Researcher: The target is a DUF3052 domain-containing protein from Croceimicrobium, with this sequence: MDSALLKKMSYKGESPLLLANVPDTLLDTFKDWIEESVAQDHDSALNFAFIFVQKQEDLNQWIDKLCPLMEGDAPLWFAYPKKSSKRFKSEITRDSGWNHIGQYNMEPVRQIAIDEDWSALRFRKLEYIKKLTRRDSMRLSPKK

The starting minibinder is: MKIKKVEEGIYELKVTFKNFEEDVVELYEDLDDIPVFTGEDEDKNILYIYVNEKDKDEVIELVKKLQ

Co-folded model of the target and the binder:
Amino acid sequence: MDSALLKKMSYKGESPLLLANVPDTLLDTFKDWIEESVAQDHDSALNFAFIFVQKQEDLNQWIDKLCPLMEGDAPLWFAYPKKSSKRFKSEITRDSGWNHIGQYNMEPVRQIAIDEDWSALRFRKLEYIKKLTRRDSMRLSPKK
Amino acid sequence: MKIKKVEEGIYELKVTFKNFEEDVVELYEDLDDIPVFTGEDEDKNILYIYVNEKDKDEVIELVKKLQ
């Protein structure tokens, strides 16, 4: 895998790793993680997770599954389609669709570009974030 | 870089890099212990950094070391 991408995602060889729903165009890019990943029904501690999502319901189900399993300050990443993507459409954006994760005291800390169609957003447990720049930050739409 | 207040006590730093992937990775390591939110506009070689006022000057200094 690309060394810069590994560093941007804070991957340091953590195991167990869970990777799910990689689009066909990215199978080669993530082939090592695809081979290393535990099964999607894994139900014990995880030290790294990266999930591709397009629909709100799928995102919320993955949030419920993964947040209780994340060990310590383990990186939790969700990839979602860019607004500019011509191939994939989603109501999830960097700044919207994430309210469900707040119940697990998780906050977004980093957004990166994966490729022309996909962005990814990293979450951390609040206890590892000394001071928020966006406490309850998933509320990105002030009502006037 | 360009700096603006975006909310009470919160600043946005708009940072352009010459070699985005190499430089942004080094900055991410420096930012690990500072509470920030970062977002990439890779096509334009821009990193947006959102930081509390109290940490703003430290982050500005880190960015300047890479430029």
């Amino acid at each position: 895998m690309d060394s810069a991408l590994l560093k941007k995602m804070s991957y340091k060889g953590e195991s167990p790793l869970l990777l799910a729903n990689v689009p066909d165009t990215l199978l080669d890019t993530f082939k090592d993680w695809i081979e290393e990943s535990v099964a999607q029904d894994h139900d014990s501690a995880l030290n790294f997770a990266f999930i591709f999502v397009q629909k709100q319901e799928d995102l919320n189900q993955w949030i419920d599954k993964l947040c209780p399993l994340m060990e310590g300050d383990a990186p939790l990443w969700f990839a979602y389609p860019k607004k500019s993507s011509k191939r994939f459409k989603s109501e999830i954006t960097r700044d919207s669709g994430w309210n469900h994760i707040g119940q697990y005291n998780m906050e977004p800390v980093r957004q990166i570009a994966i490729d022309e169609d996909w962005s990814a957003l990293r979450f951390r447990k609040l206890e590892y974030i000394k001071k928020l720049t966006r406490r309850d930050s998933m509320r990105l739409s002030p009502k006037k | 870089m360009k700096i603006k207040k975006v909310e009470e006590g919160i600043y946005e730093l708009k940072v352009t890099f010459k070699n985005f992937e190499e430089d942004v990775v080094e900055l991410y390591e420096d930012l690990d212990d500072i509470p920030v939110f970062t977002g990439e506009d890779e096509d334009k070689n821009i990193l947006y950094i959102y930081v509390n006022e109290k940490d703003k000057d430290e982050v500005i200094e880190l960015v300047k070391k890479l430029q």

Modeller: Every structure and binding outcome here comes from computation, not from experiment.

Researcher: What does the binder mutation T38Y do?

Modeller: This mutant is predicted to bind far worse. In the binder's third strand, T38 forms backbone hydrogen bonds with target V109 and Q111. Tyrosine rests against target R110 but loses the V109 bond, suggesting that the bulky ring disturbs the pairing of the strands.

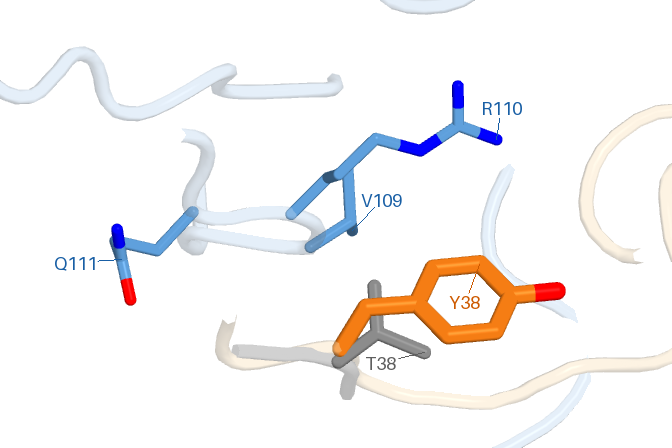
T38Y beside target V109, R110 and Q111, with the old side chain gray, the new one orange and target residues blue. Throughout, dashed lines are the polar contacts of just the one model drawn; some don't hold up in repeat predictions, and the text doesn't count them.

Researcher: What about D23Y, D33E and G39N together?

Modeller: They are predicted to make binding worse. Neither Y23 in the first helix nor E33 in a loop holds a steady target contact. In the third strand, N39 settles against target R94, which binder F37 stops touching. That exchange may be costly, but the mutations' effects cannot be separated.

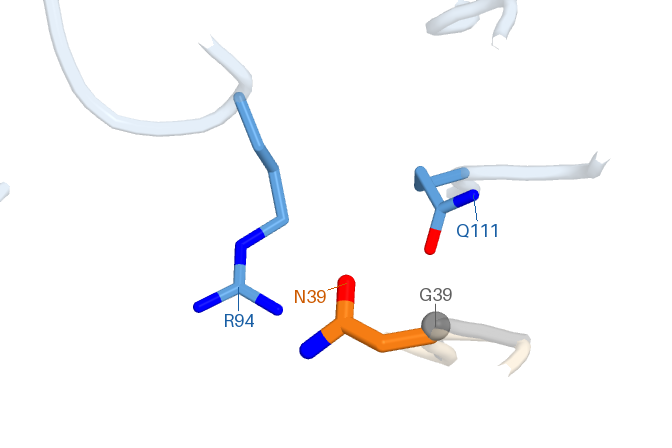
G39N with target R94 and Q111.

Researcher: And V51F, in the fourth strand?

Modeller: Predicted binding is about the same, so the parent sequence stays. Valine and phenylalanine both merely graze target T133, leaving the larger ring little to add.

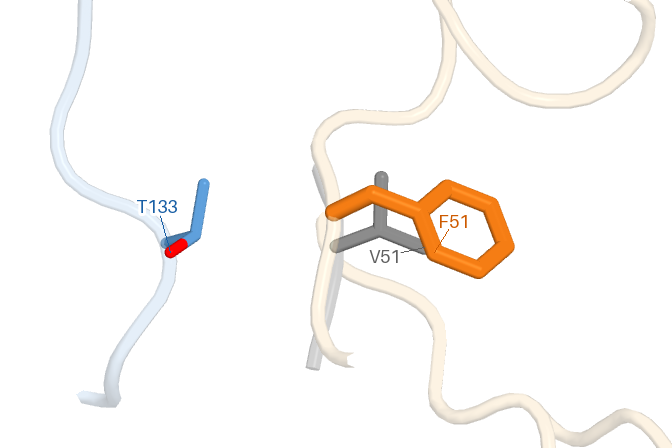
V51F with target T133.

Researcher: How does F37L fare, in the third strand?

Modeller: It is predicted to bind worse. F37 nestles among target R94, P108, V109, L121 and R134. Of these, leucine keeps only V109, reaching target L132 and M138 as the binder shifts. New salt bridges elsewhere apparently fail to make up for the ring.

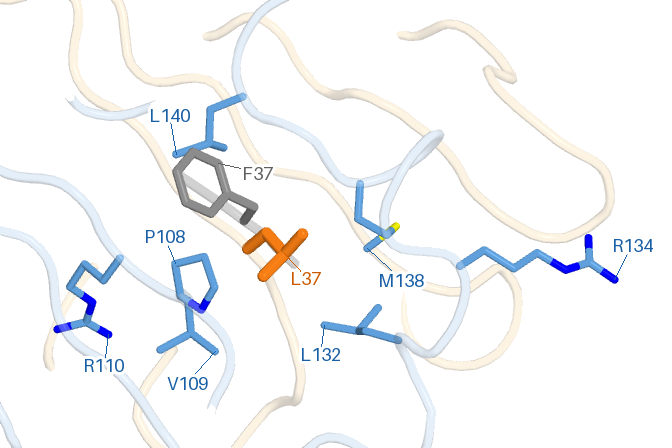
F37L among target P108, V109, L132, R134 and M138.

Researcher: What happens with P35I, G39D and E42M?

Modeller: The combination is predicted to bind far worse. Loop residue I35 only skims the target, and M42 keeps its loop's contact with target A113. D39 gains a salt bridge to target R94 and a hydrogen bond to target Q111, while binder F37 loses R94. That loss, or removing a rigid proline, might outweigh the gains, though no mutation is isolated.

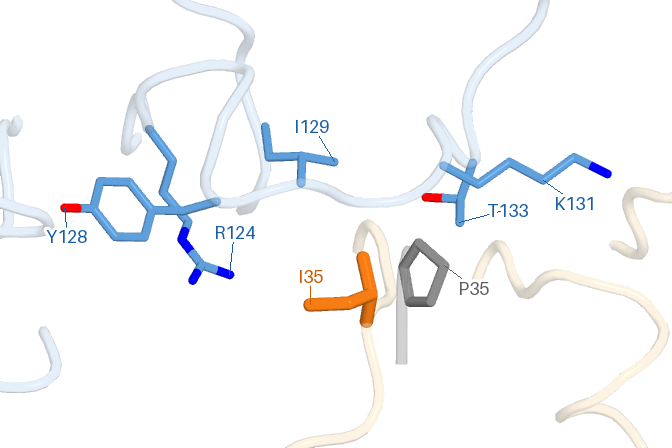
P35I near target R124, Y128, I129, K131 and T133.

Researcher: What does F37I give?

Modeller: Worse predicted binding. The binder moves, isoleucine touches just target V109 and L132, and binder I10 loses target T133. A branched hydrophobic side chain seems unable to cover the same surface as the flat ring.

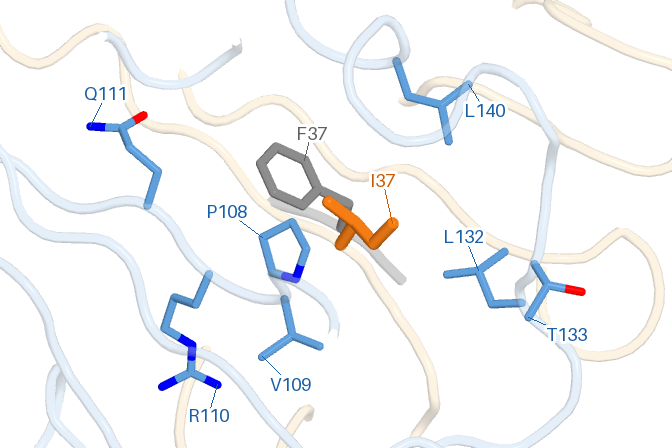
F37I with target P108, V109, L132 and T133.

Researcher: And E21D, in the first helix?

Modeller: This mutant is predicted to bind better and becomes the parent sequence. Glutamate only brushes target A4 and K8, whereas aspartate forms a salt bridge with K8. The charge is unchanged, so the shorter side chain probably positions it better.

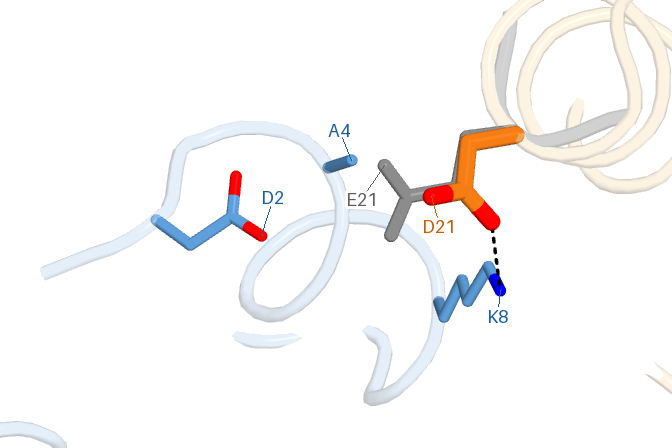
E21D near target D2, A4 and K8.

Researcher: How about V25F, a turn along that helix?

Modeller: Binding is predicted to be far worse. Valine fits against target A4, K7 and K8, and phenylalanine loses the K8 contact. The ring may be too large for where these helices meet.

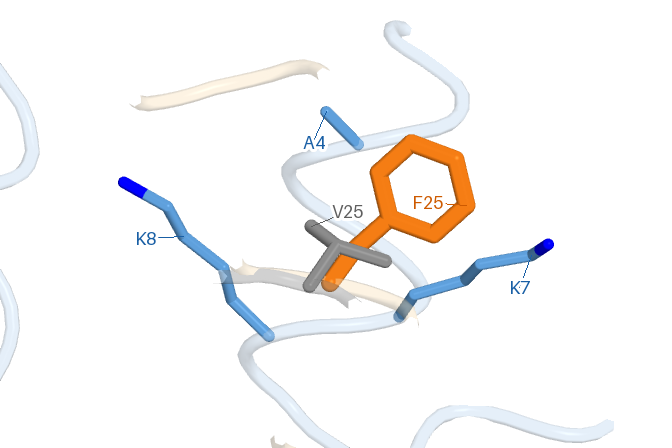
V25F with target A4, K7 and K8.

Researcher: What does F37H do?

Modeller: It is predicted to bind worse. Histidine adds hydrogen bonds to target T133 but gives up target R94, P108 and L121, and binder Y50 no longer lies against T133. A smaller, polar ring appears less suited to this largely nonpolar patch.

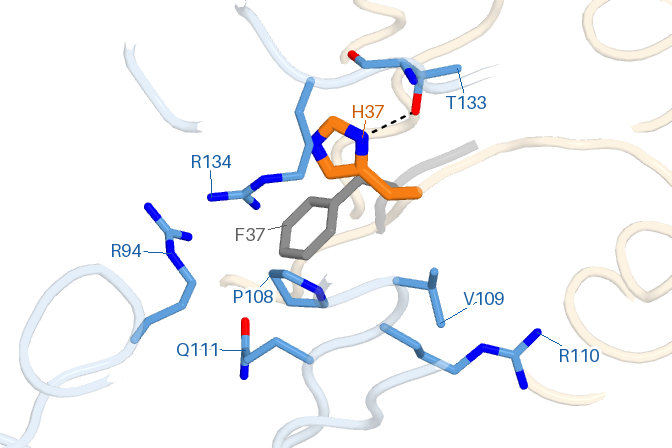
F37H among target R94, P108, V109, T133 and R134.

Researcher: And V25Q, Y28F and F37I combined?

Modeller: That mutant is predicted to bind far worse. Its placement on the target is too uncertain to read new contacts. In the parent sequence, V25 and its helix neighbour Y28 both touch target K8, while F37 covers the patch around target V109, so both areas may suffer at once.

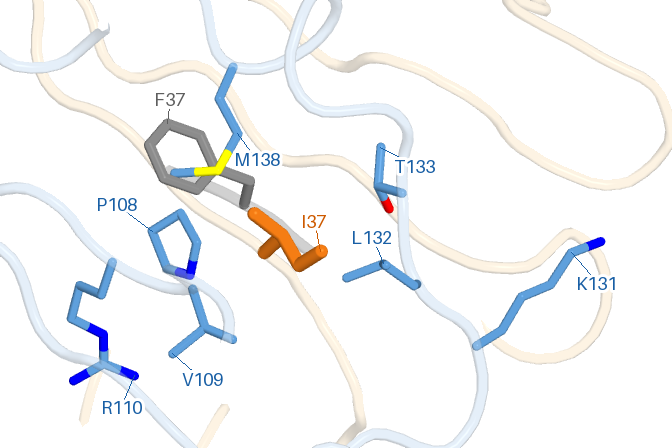
F37I with target P108, V109, R110 and L132.

Researcher: What does F37L do now that the binder carries D21?

Modeller: Again it is predicted to bind worse. Leucine retains only target V109, and binder positions 37 and 50 both lose their backbone hydrogen bonds to target T133. The phenyl ring may help hold the neighbouring contacts in place.

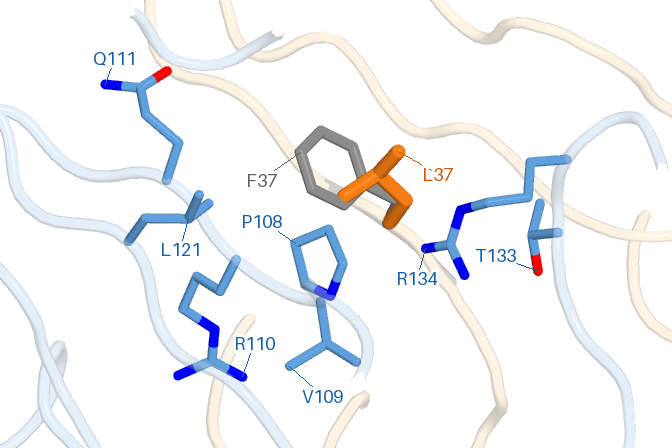
F37L with target P108, V109, L121, T133 and R134.

Researcher: How do Y28N, E40T and Y50S fare?

Modeller: Together they give far worse predicted binding. Y28 lies against target K8, R110 and I112, while N28 scarcely reaches R110. In the third strand, T40 keeps backbone bonding to target Q111 but loses the salt bridge to K8 and contacts with I112 and A113. Binder S50 still holds target T133, making the other mutations likelier causes.

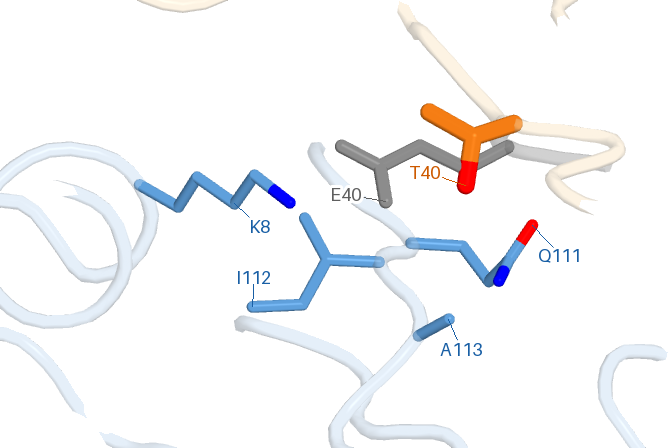
E40T with target K8, Q111, I112 and A113.

Researcher: What about E40Q alone?

Modeller: It is predicted to bind far worse. Glutamine preserves the contacts with target Q111, I112 and A113, but cannot form the salt bridge to target K8. With the shape nearly unchanged, this points to the negative charge as what matters.

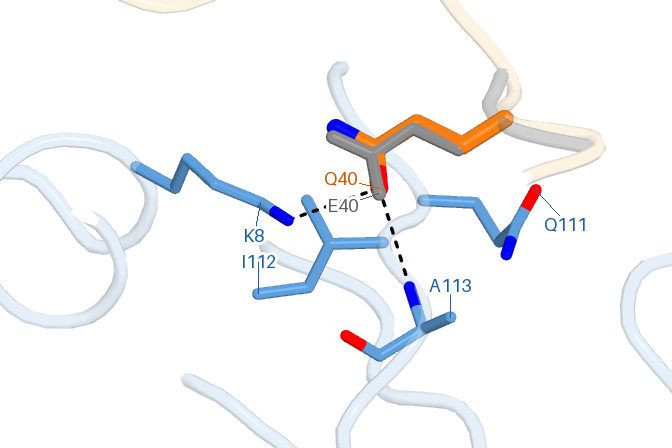
E40Q with target K8, Q111, I112 and A113.

Researcher: And E7N, in the first strand?

Modeller: Predicted binding is essentially unchanged, and the parent sequence keeps E7. Glutamate touches target R135 and hydrogen bonds to the backbone of target D136. Asparagine makes no lasting contact, so those interactions seem dispensable here.

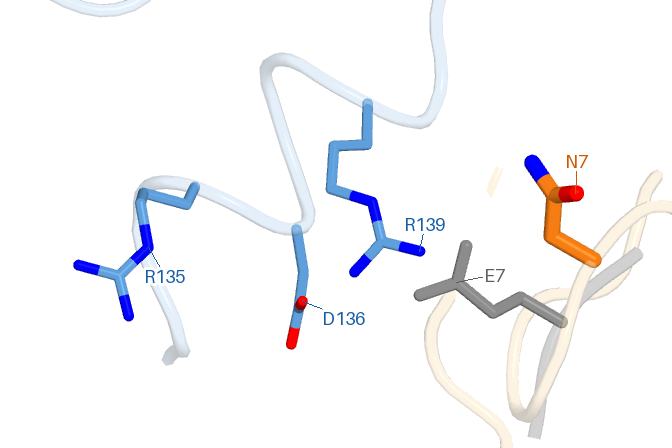
E7N near target R135, D136 and R139.

Researcher: What comes of E7D, E40Q and V51A?

Modeller: This mutant is predicted to bind far worse. D7 still touches target R135 without the bond to D136, and A51 remains marginal. Q40 loses the salt bridge to target K8 and the contact with I112. Given its effect alone, E40Q could account for the drop.

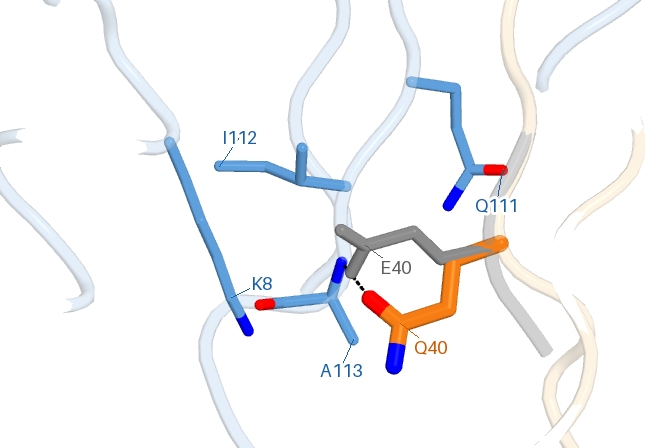
E40Q beside target K8, Q111, I112 and A113.

Researcher: What does V51F do in the current parent sequence?

Modeller: Here it is predicted to bind better, and it is carried forward. Valine grazes target T133, while phenylalanine has no steady target contact. The binder shifts, bringing its D21, P35 and F37 against target K8, T133 and L140 respectively, and losing other contacts with target T133 and R135. The effect looks indirect. Only E21D distinguishes this from the earlier, neutral V51F mutant, and the contacts do not clearly explain the difference.

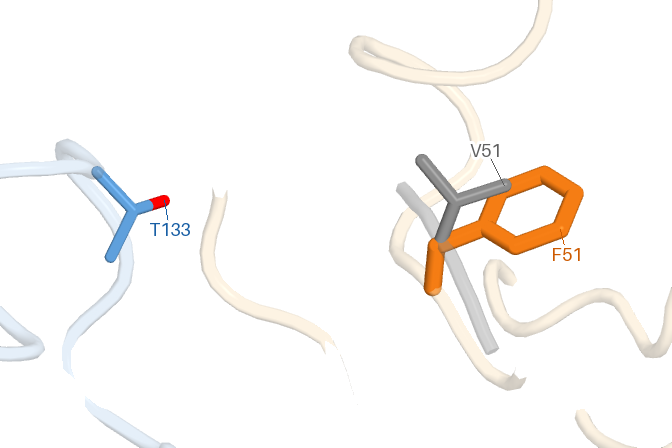
V51F beside target T133.

Researcher: And E7Q, E42D and Y50F together?

Modeller: They are predicted to make binding better, and all join the parent sequence. The binder shifts again. Position 7 goes from brushing target K143 to lying against target R135 and hydrogen bonding with D136. D42 keeps target A113 and adds a salt bridge to target K82. F50 gives up tyrosine's contact with target P142 and only skims T133. The new polar contacts plausibly help, but no single mutation can take the credit.

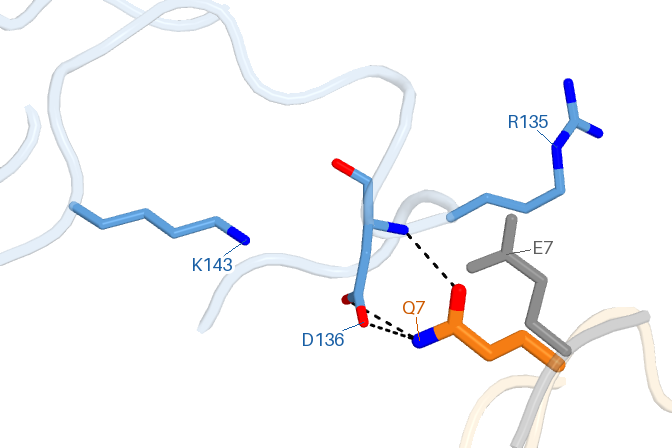
E7Q with target R135, D136 and K143.

Researcher: Which design comes out best overall?

Modeller: The one carrying E7Q, E21D, E42D, Y50F and V51F. It is predicted to bind far better than the starting design, with a confidently modelled interface: MKIKKVQEGIYELKVTFKNFDEDVVELYEDLDDIPVFTGEDDDKNILYIFFNEKDKDEVIELVKKLQ

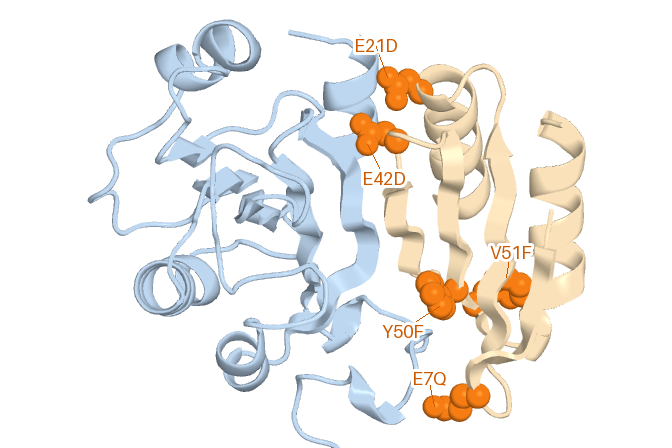
The whole final complex, with the target pale blue, the binder pale orange and side chains that differ from the start as orange spheres.

Researcher: What does this target want from a binder?

Modeller: The predictions favor a binder strand paired with the backbone of target V109 and Q111. It carries phenylalanine at 37 for the patch around target P108, V109 and L121, threonine at 38, and negatively charged glutamate at 40 for target K8. The binder's helix meets that same lysine with a short acidic D21, a compact V25 and an aromatic Y28. At the edges, binder Q7, D42 and F50 are favored as a group, and F51 helps only in the design that already has D21.

The predictions argue against leucine, isoleucine or histidine at binder position 37, bulky rings at 25 or 38, and removing the charge at 40, even when new contacts appear elsewhere.